The starting design is a 115-residue nanobody modelled against a transposase IS200-like domain-containing protein from Bacteroidota, possibly just one domain of it. All structures and outcomes here are computed: a score of the predicted interface judges each trial, with no assay behind it.

Target sequence: MFITCNSLQNGRNFTATIHQWKQCLTDNRCKDIIIECLQSMVHNKQLELNAFAIMNNHVHIIWQPLGVYPPAQIHSFFTNFTGKQIKNILALHQPTLLEELRFKNLNRVYQIWK

Starting nanobody: QVQLQESGGGLVQAGGSLRLSCAVSGIIASLTIEYWYRQAPGKQRELVAIILRSGSTDYADSAKGRFTISRDNTKNTVYLQMDNLKPEDTAVYYCNAPGPYGSYWGQGTQVTVSS

Here is the predicted structure of the unmutated complex.
């Protein structure tokens, strides 16, 4: 899925990959989580969204952080927020796939994004 | 800052119904996702239902067909309608919403289903 929202002139590239390249984003609800996160960040004036593409195992986003938000904080918010919500969707419908992403020797701690 | 407050719990006979409410207060920013969890004595907290900003919903197998999550954006309130309640539904029910600085949790509301 590829969508262009604004001019690409001043955007920053961001790429996030699912841990071990697992196909965790096949469920459209997981894609919706990503879209809703981006929409919320635009609404709250945290970033300007130029374009995005959501694959089943990774995303490409072109965005521009706004105001005093450093790019690293925007990156961390996106991955932490979407990772937690994607984990919850997987737990309901694809628990075997989610188990493949569990940190060894830790109970119920999962790595969604690389 | 966001605060969540559950209400509507109580004691009900098996087969009965309850509607839980989760009032959301604080900074006026639309929450994108809301959850209901529950925790029975001696058990881990488990996810019961999800509602996305779009209105799409999802449920744990134990809740499907009996529980309905909904949201009233004019009241900033999320509901869990629980029908055909069973003794195994006895638990403290929590609403939860993710936010920019971590998850927000309510303090919980007790649901007790007697046989």
């Amino acid at each position: 899925m590829f969508i262009t929202c604004n001019s690409l002139q001043n955007g920053r590239n961001f790429t996030a990959t699912i841990h071990q390249w697992k196909q965790c984003l096949t469920d459209n609800r997981c894609k919706d989580i990503i879209i809703e996160c981006l929409q919320s960040m635009v609404h709250n004036k945290q970033l300007e969204l130029n374009a995005f593409a959501i694959m089943n195992n990774h995303v490409h986003i072109i965005w521009q952080p706004l105001g005093v938000y450093p790019p690293a904080q925007i990156h961390s918010f996106f991955t932490n927020f979407t990772g937690k919500q994607i984990k919850n969707i997987l737990a309901l419908h694809q628990p075997t796939l989610l188990e493949e992403l569990r940190f060894k020797n830790l109970n119920r701690v999962y790595q969604i994004w690389k | 800052q966001v605060q969540l407050q559950e209400s509507g719990g109580g004691l009900v006979q098996a087969g009965g119904s309850l509607r839980l409410s989760c009032a959301v207060s604080g900074i006026i920013a639309s929450l994108t996702i809301e959850y209901w969890y529950r925790q029975a004595p001696g058990k881990q907290r488990e996810l019961v239902a999800i509602i996305l900003r779009s209105g799409s919903t999802d449920y744990a197998d134990s809740a499907k067909g009996r529980f309905t999550i909904s949201r009233d954006n004019t009241k900033n309130t999320v509901y869990l309608q629980m029908d055909n309640l069973k003794p195994e539904d006895t638990a403290v029910y929590y609403c939860n919403a993710p936010g920019p600085y971590g998850s927000y949790w309510g303090q919980g509301t007790q649901v007790t289903v007697s046989s």

Numbering runs sequentially along each chain, without an antibody numbering scheme. The nanobody sits mainly against target helices. In CDR1, its I33 rests on target F81 and Q85, and Y35 hydrogen bonds to Q85 and N88. Framework L47 lies against target N88 and L92. In CDR2, I50 meets target L92, the backbone at R53 and S54 bonds to E36, and D58 sits among R29, L92 and H93. In CDR3, P98 covers target F81 and Q85, and P100 touches F77.

Each trial edits the incumbent, the best design so far, and is compared with it.

## Trial 1: P100R

What does P100R do in CDR3? It is predicted to weaken binding. Binder P100 rests on target F77, whereas the arginine variant cannot be placed with confidence. A flexible, charged side chain may be a poor substitute for a compact ring beside this aromatic residue. The starting design remains the incumbent.

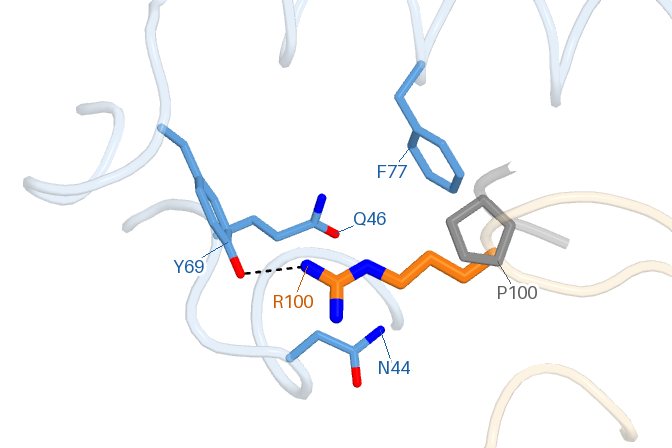
P100R near target N44, Q46, Y69 and F77, with the old side chain gray, the new one orange and target residues blue. The close-ups each come from a single predicted structure, whose polar contacts are dashed; the text goes by what most predictions agree on, which may be fewer bonds.

## Trial 2: L31Q/P100Y

How does L31Q/P100Y compare? Predicted affinity increases, and both edits are carried forward. Binder Y100 keeps the contact with target F77 and also lies against Q46, hydrogen bonding to it. The backbone of binder T57 gains a bond to target R29. Position 31 in CDR1 has no consistent partner before or after, so tyrosine, with its ring and polar tip, is the likelier contributor, though the pair is not separated.

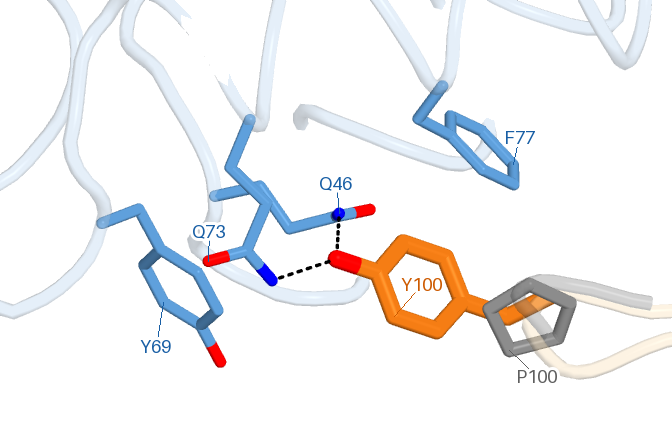
P100Y with target Q46, Y69, Q73 and F77.

## Trial 3: D58Y

What follows from D58Y in CDR2? The modelled interaction gets much weaker. Binder D58 forms a salt bridge with target R29, hydrogen bonds to H93 and touches L92. Tyrosine gives up the charge and adds a large, rigid ring that may not fit among these residues. No reliable pose emerges, and the edit is dropped.

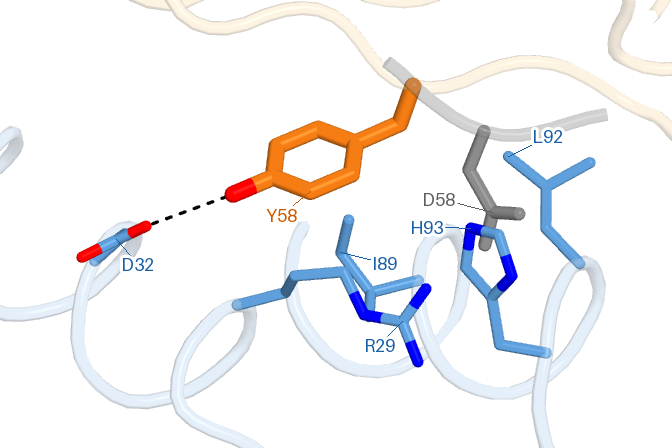
D58Y with target R29, D32, I89, L92 and H93.

## Trial 4: D58Q

How does D58Q fare at the same position? It is far inferior by the score, and the incumbent stands. Glutamine can hydrogen bond but cannot replace the salt bridge to target R29, and it offers little nonpolar surface to L92 in return. This remains an inference, since the variant's placement is uncertain.

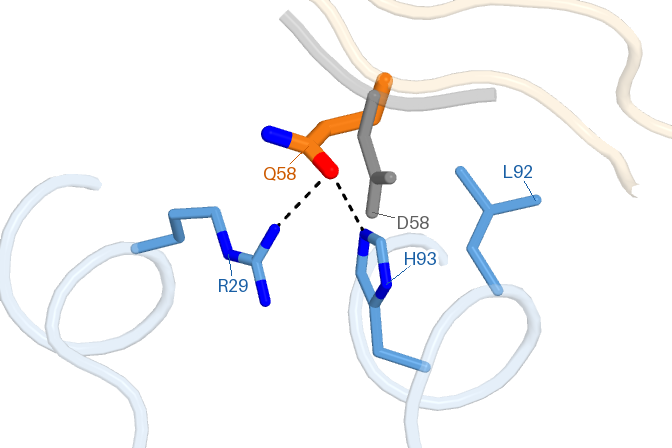
D58Q with target R29, L92 and H93.

## Trial 5: Y35W

What is the effect of Y35W in CDR1? Predicted affinity decreases sharply, so tyrosine stays. Binder Y35 lies against target N88 and hydrogen bonds to both Q85 and N88. Tryptophan is bulkier and lacks the hydroxyl, which plausibly spoils the fit to these amide side chains. The model finds no convincing arrangement for it.

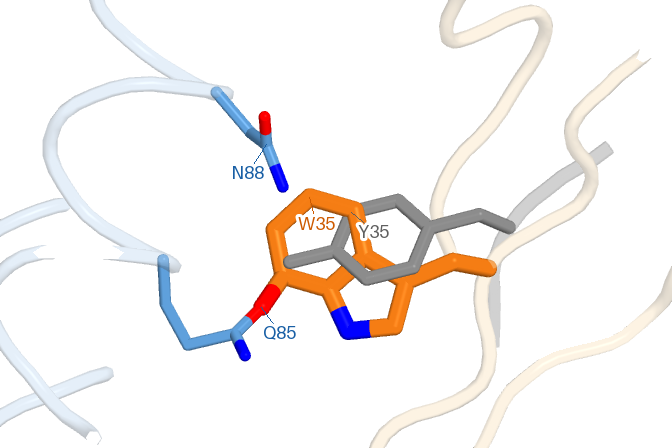
Y35W with target Q85 and N88.

## Trial 6: I33T

Where does I33T in CDR1 leave the design? It is predicted to strengthen binding and joins the incumbent. The binder's isoleucine rests on target Q85. Threonine instead touches the target's own I33 and hydrogen bonds to E36 through both backbone and side chain, suggesting that a small hydroxyl donor suits this acidic neighbor.

Other contacts shift too. Binder Y35 settles against target Q85, framework Y37 takes over its bond to N88, L52 meets target I33, and D58 no longer lies against H93.

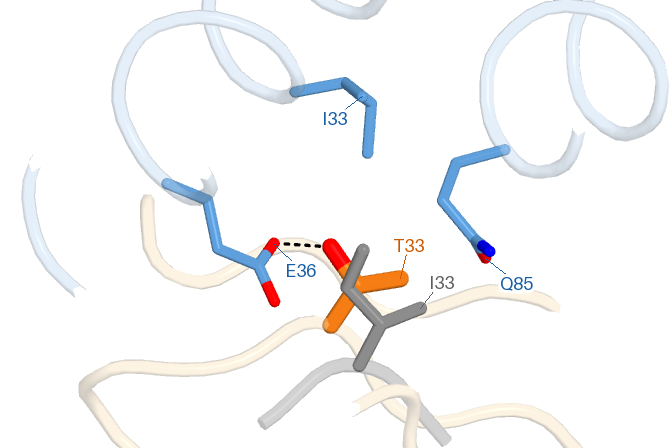
I33T with target I33, E36 and Q85.

## Trial 7: D58L

What happens with D58L? The modelled interaction gets much stronger, and this variant becomes the incumbent. The salt bridge to target R29 disappears, but leucine keeps contact with R29 and L92 and adds I89 and H93. Binder I50 also reaches target N88, while R53 stops resting on D32 and I35.

The site appears to reward nonpolar packing more than charge pairing. Leucine may fill it where glutamine is too polar and tyrosine too large, although those were tried before I33T.

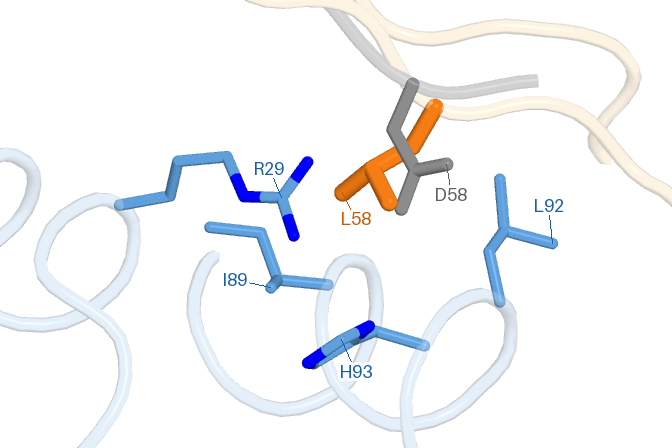
D58L with target R29, I89, L92 and H93.

## Trial 8: R53G

What does R53G change in CDR2? Predicted affinity stays about level, and the incumbent is kept. Binder R53 has a salt bridge to target D32, a hydrogen bond to Q39 and contact with E36. Glycine offers only a backbone bond to E36, but binder S54 now bonds to D32, and Y35 replaces Y37 as the partner of target N88. These substitute contacts may offset the loss of the arginine.

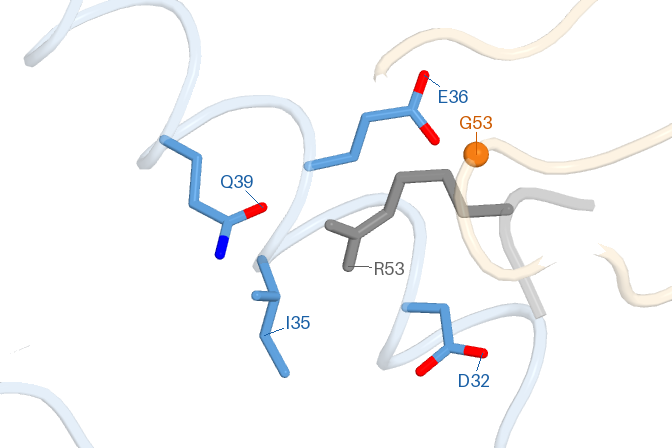
R53G with target D32, I35, E36 and Q39.

## Trial 9: T33G

How does the design respond to T33G? Binding is predicted to weaken greatly, so threonine is retained. Glycine only grazes target E36, losing both the side-chain and backbone bonds. Binder R53 also loses its links to target D32 and Q39. New backbone bonds from binder Q31 to S40 and R53 to E36, plus T32 against F81, apparently cannot compensate. The threonine may help hold the surrounding loops in place.

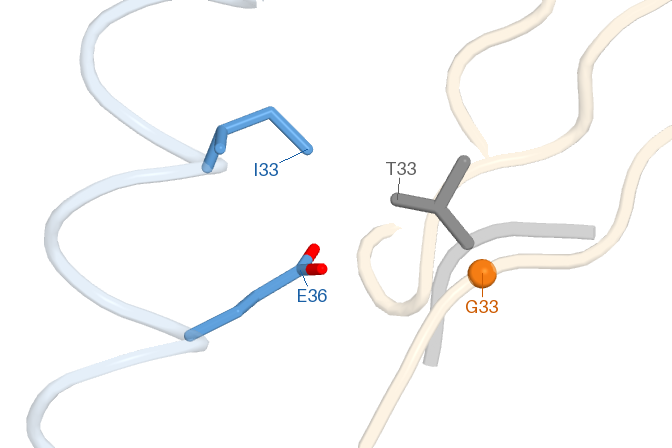
T33G with target I33 and E36.

## Trial 10: R53Q

What comes of R53Q? It is predicted to be harmless but no real gain, and is not adopted. Glutamine preserves the hydrogen bond to target Q39 while giving up the D32 salt bridge and the contact with E36. Together with R53G, this suggests that the salt bridge contributes little overall.

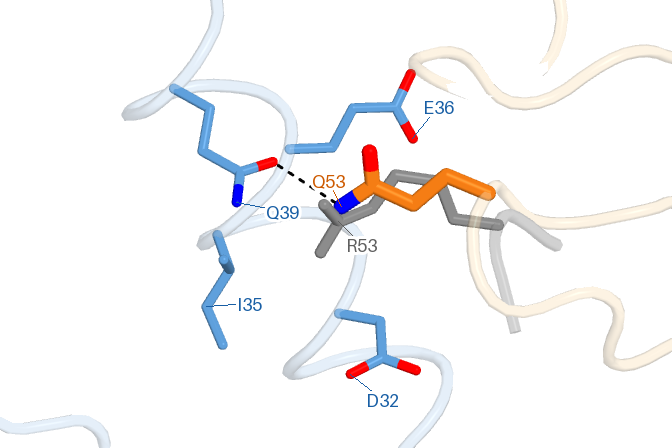
R53Q with target D32, I35, E36 and Q39.

## Trial 11: T57F

What does T57F do in CDR2? The modelled interaction is essentially unchanged, leaving the incumbent in place. Either residue bonds to target R29 through its backbone, and the new ring finds no partner, which probably explains the indifference. Binder R53 meanwhile trades its bond to target Q39 for contact with D32 and I35.

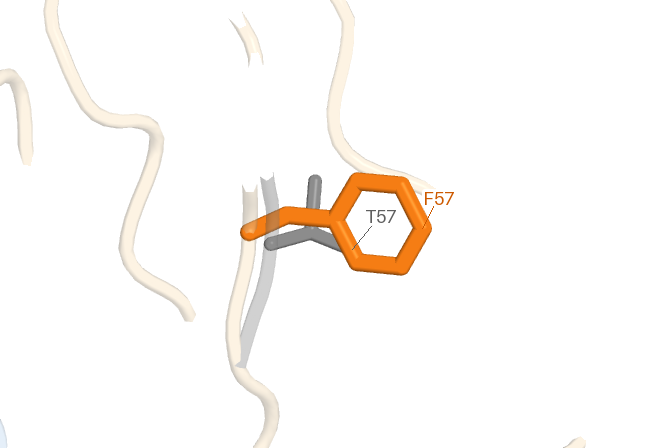
T57F, with no target residue near enough to be drawn.

## Trial 12: L58Y/Y100H

How does L58Y/Y100H measure up? Predicted affinity decreases steeply, and neither edit is kept. The pair replaces the leucine nestled among target R29, I89, L92 and H93, and the tyrosine spanning N44, Q46 and F77. The resulting complex has no dependable pose. The earlier D58Y result casts suspicion on tyrosine at 58, but histidine's share is unknown.

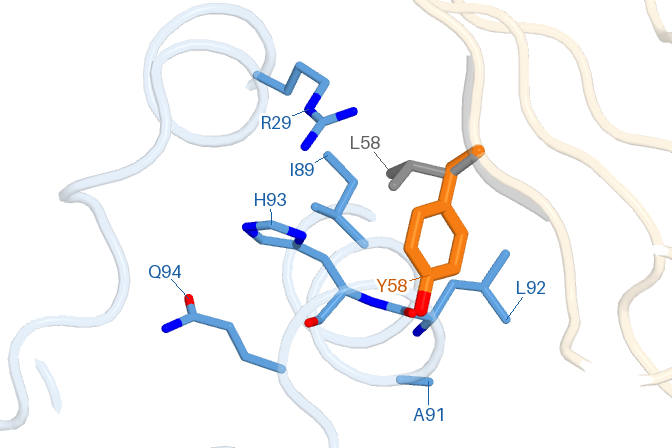
L58Y, overlaid on the earlier design's pose, with target R29, I89, L92 and H93.

## Trial 13: Q31R/L58A

What is the result of Q31R/L58A? It is inferior by the score and is set aside. Binder Q31 only brushes target E36, and arginine finds no lasting partner. Alanine at 58 retains target H93 but falls short of R29, I89 and L92. Binder R53 loses its D32 salt bridge, while S54 bonds to D32, the R53 backbone bonds to E36, and Y35 replaces Y37 at N88. Lost leucine packing is a plausible cause, though Q31R may contribute.

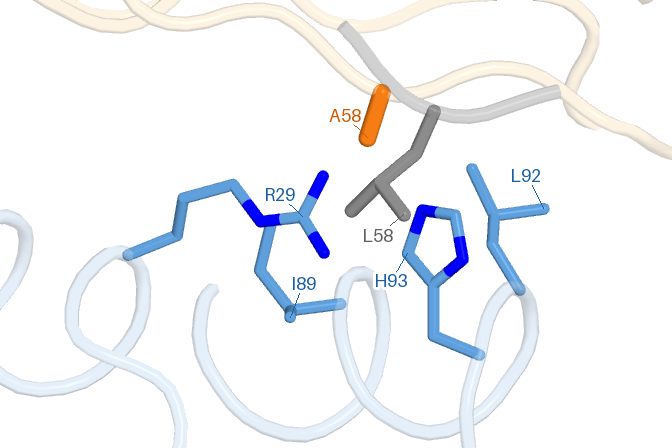
L58A with target R29, I89, L92 and H93.

## Trial 14: P98Y

How does P98Y play out in CDR3? Predicted affinity hardly moves, so proline stays. Tyrosine keeps the contacts with target F81 and Q85 and adds K84, while binder Y100 reaches S40. However, binder T33 leaves target E36 to bond with Q85, and Y35 switches its bond from Q85 to N88. The gains and losses may roughly cancel.

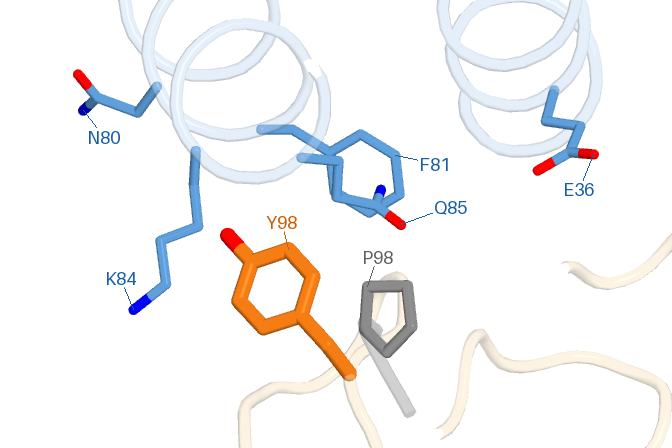
P98Y with target E36, F81, K84 and Q85.

## Trial 15: P98F

And what about P98F? It is predicted to be very harmful and is discarded. Like tyrosine, phenylalanine adds target K84 to proline's contacts with F81 and Q85, and brings the same shifts at binder T33, Y35 and Y100. The two rings differ only by a hydroxyl, and the contacts do not explain the gap between their outcomes.

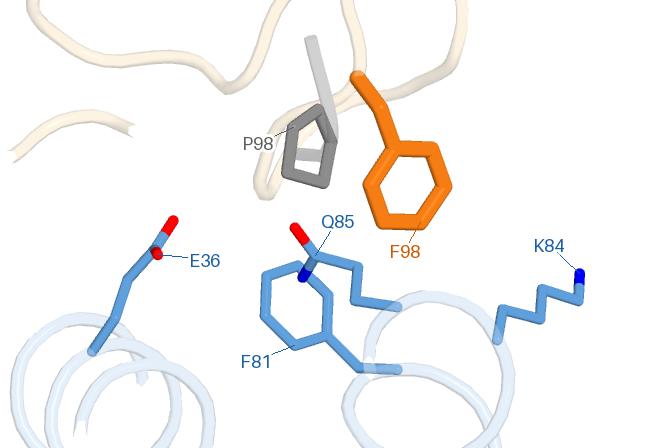
P98F with target E36, F81, K84 and Q85.

## Trial 16: Q31R/R53E

What does Q31R/R53E bring? The modelled interaction gets far weaker, and the incumbent holds. Binder Q31 has only a glancing contact with target E36, while R53 engages D32, E36 and Q39. The variant cannot be positioned reliably. Since glycine and glutamine are tolerated at 53, repulsion between the new glutamate and target D32 and E36 is a likelier reason than the missing arginine. Q31R cannot be ruled out.

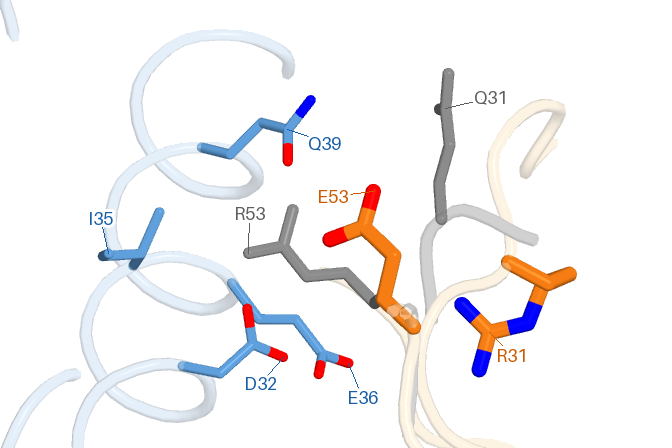
R53E from the Q31R/R53E variant, overlaid on the earlier design's pose, with target D32, I35, E36 and Q39.

## Trial 17: T33S/R53Y

How does T33S/R53Y compare? Predicted affinity decreases, and the pair is not carried forward. Serine preserves threonine's hydrogen bonds to target E36. Tyrosine lies across target D32, I35 and E36 without arginine's salt bridge or Q39 bond, and binder S54 gains a bond to D32. The missing threonine methyl or a ring beside acidic residues could be responsible, but the contacts do not settle which.

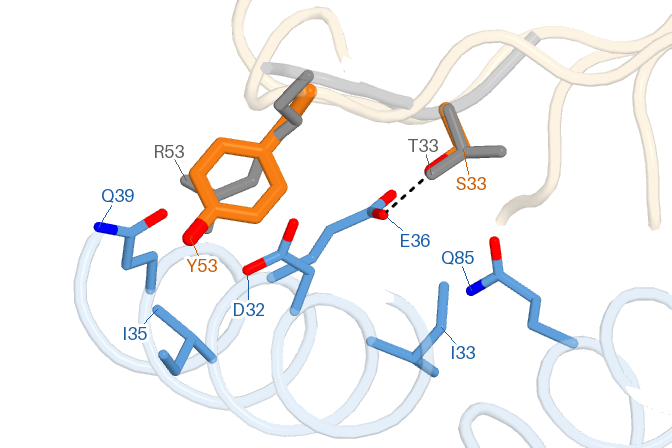
T33S/R53Y with target D32, I33, I35, E36, Q39 and Q85.

## The resulting design

The best design overall comes from trial 7 and carries L31Q/I33T/D58L/P100Y. It is far superior to the start by the score, and its interface is predicted with confidence.

Final nanobody: QVQLQESGGGLVQAGGSLRLSCAVSGIIASQTTEYWYRQAPGKQRELVAIILRSGSTLYADSAKGRFTISRDNTKNTVYLQMDNLKPEDTAVYYCNAPGYYGSYWGQGTQVTVSS

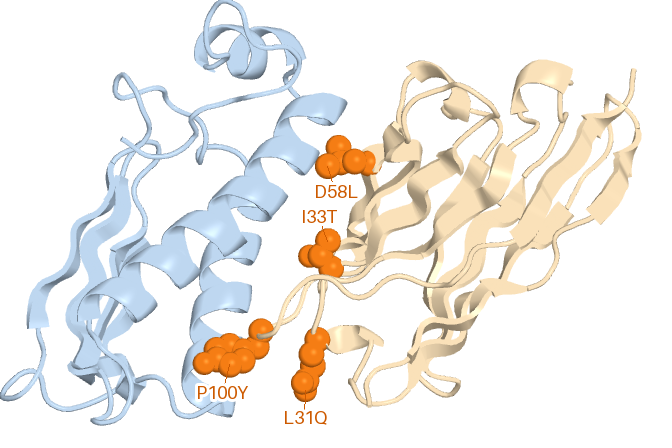
The whole final complex, with the target pale blue, the binder pale orange and the side chains that differ from the start as orange spheres.

## What this target wants

The predictions favor a medium-sized aliphatic side chain, leucine, at binder position 58, against target R29, I89, L92 and H93. Binder L47 and I50 extend this packing over target N88 and L92. Near target E36, they favor threonine at 33, small and able to donate hydrogen bonds. Tyrosine suits position 35 beside target Q85 and N88, supported by Y37, and appears to suit 100 beside N44, Q46 and F77, though it arrived together with L31Q. Proline at 98 is sufficient over target F81 and Q85. Framework Q44 and R45 also bond to target R108, but their contribution is untested.

Position 53 accepts arginine, glutamine or glycine, and 57, which binds through its backbone, accepts phenylalanine. The predictions argue against tyrosine or glutamine at 58, glycine at 33, tryptophan at 35, phenylalanine at 98 and arginine at 100. Alanine at 58 and glutamate at 53 also look unfavorable, with less certainty because each was tried only alongside Q31R.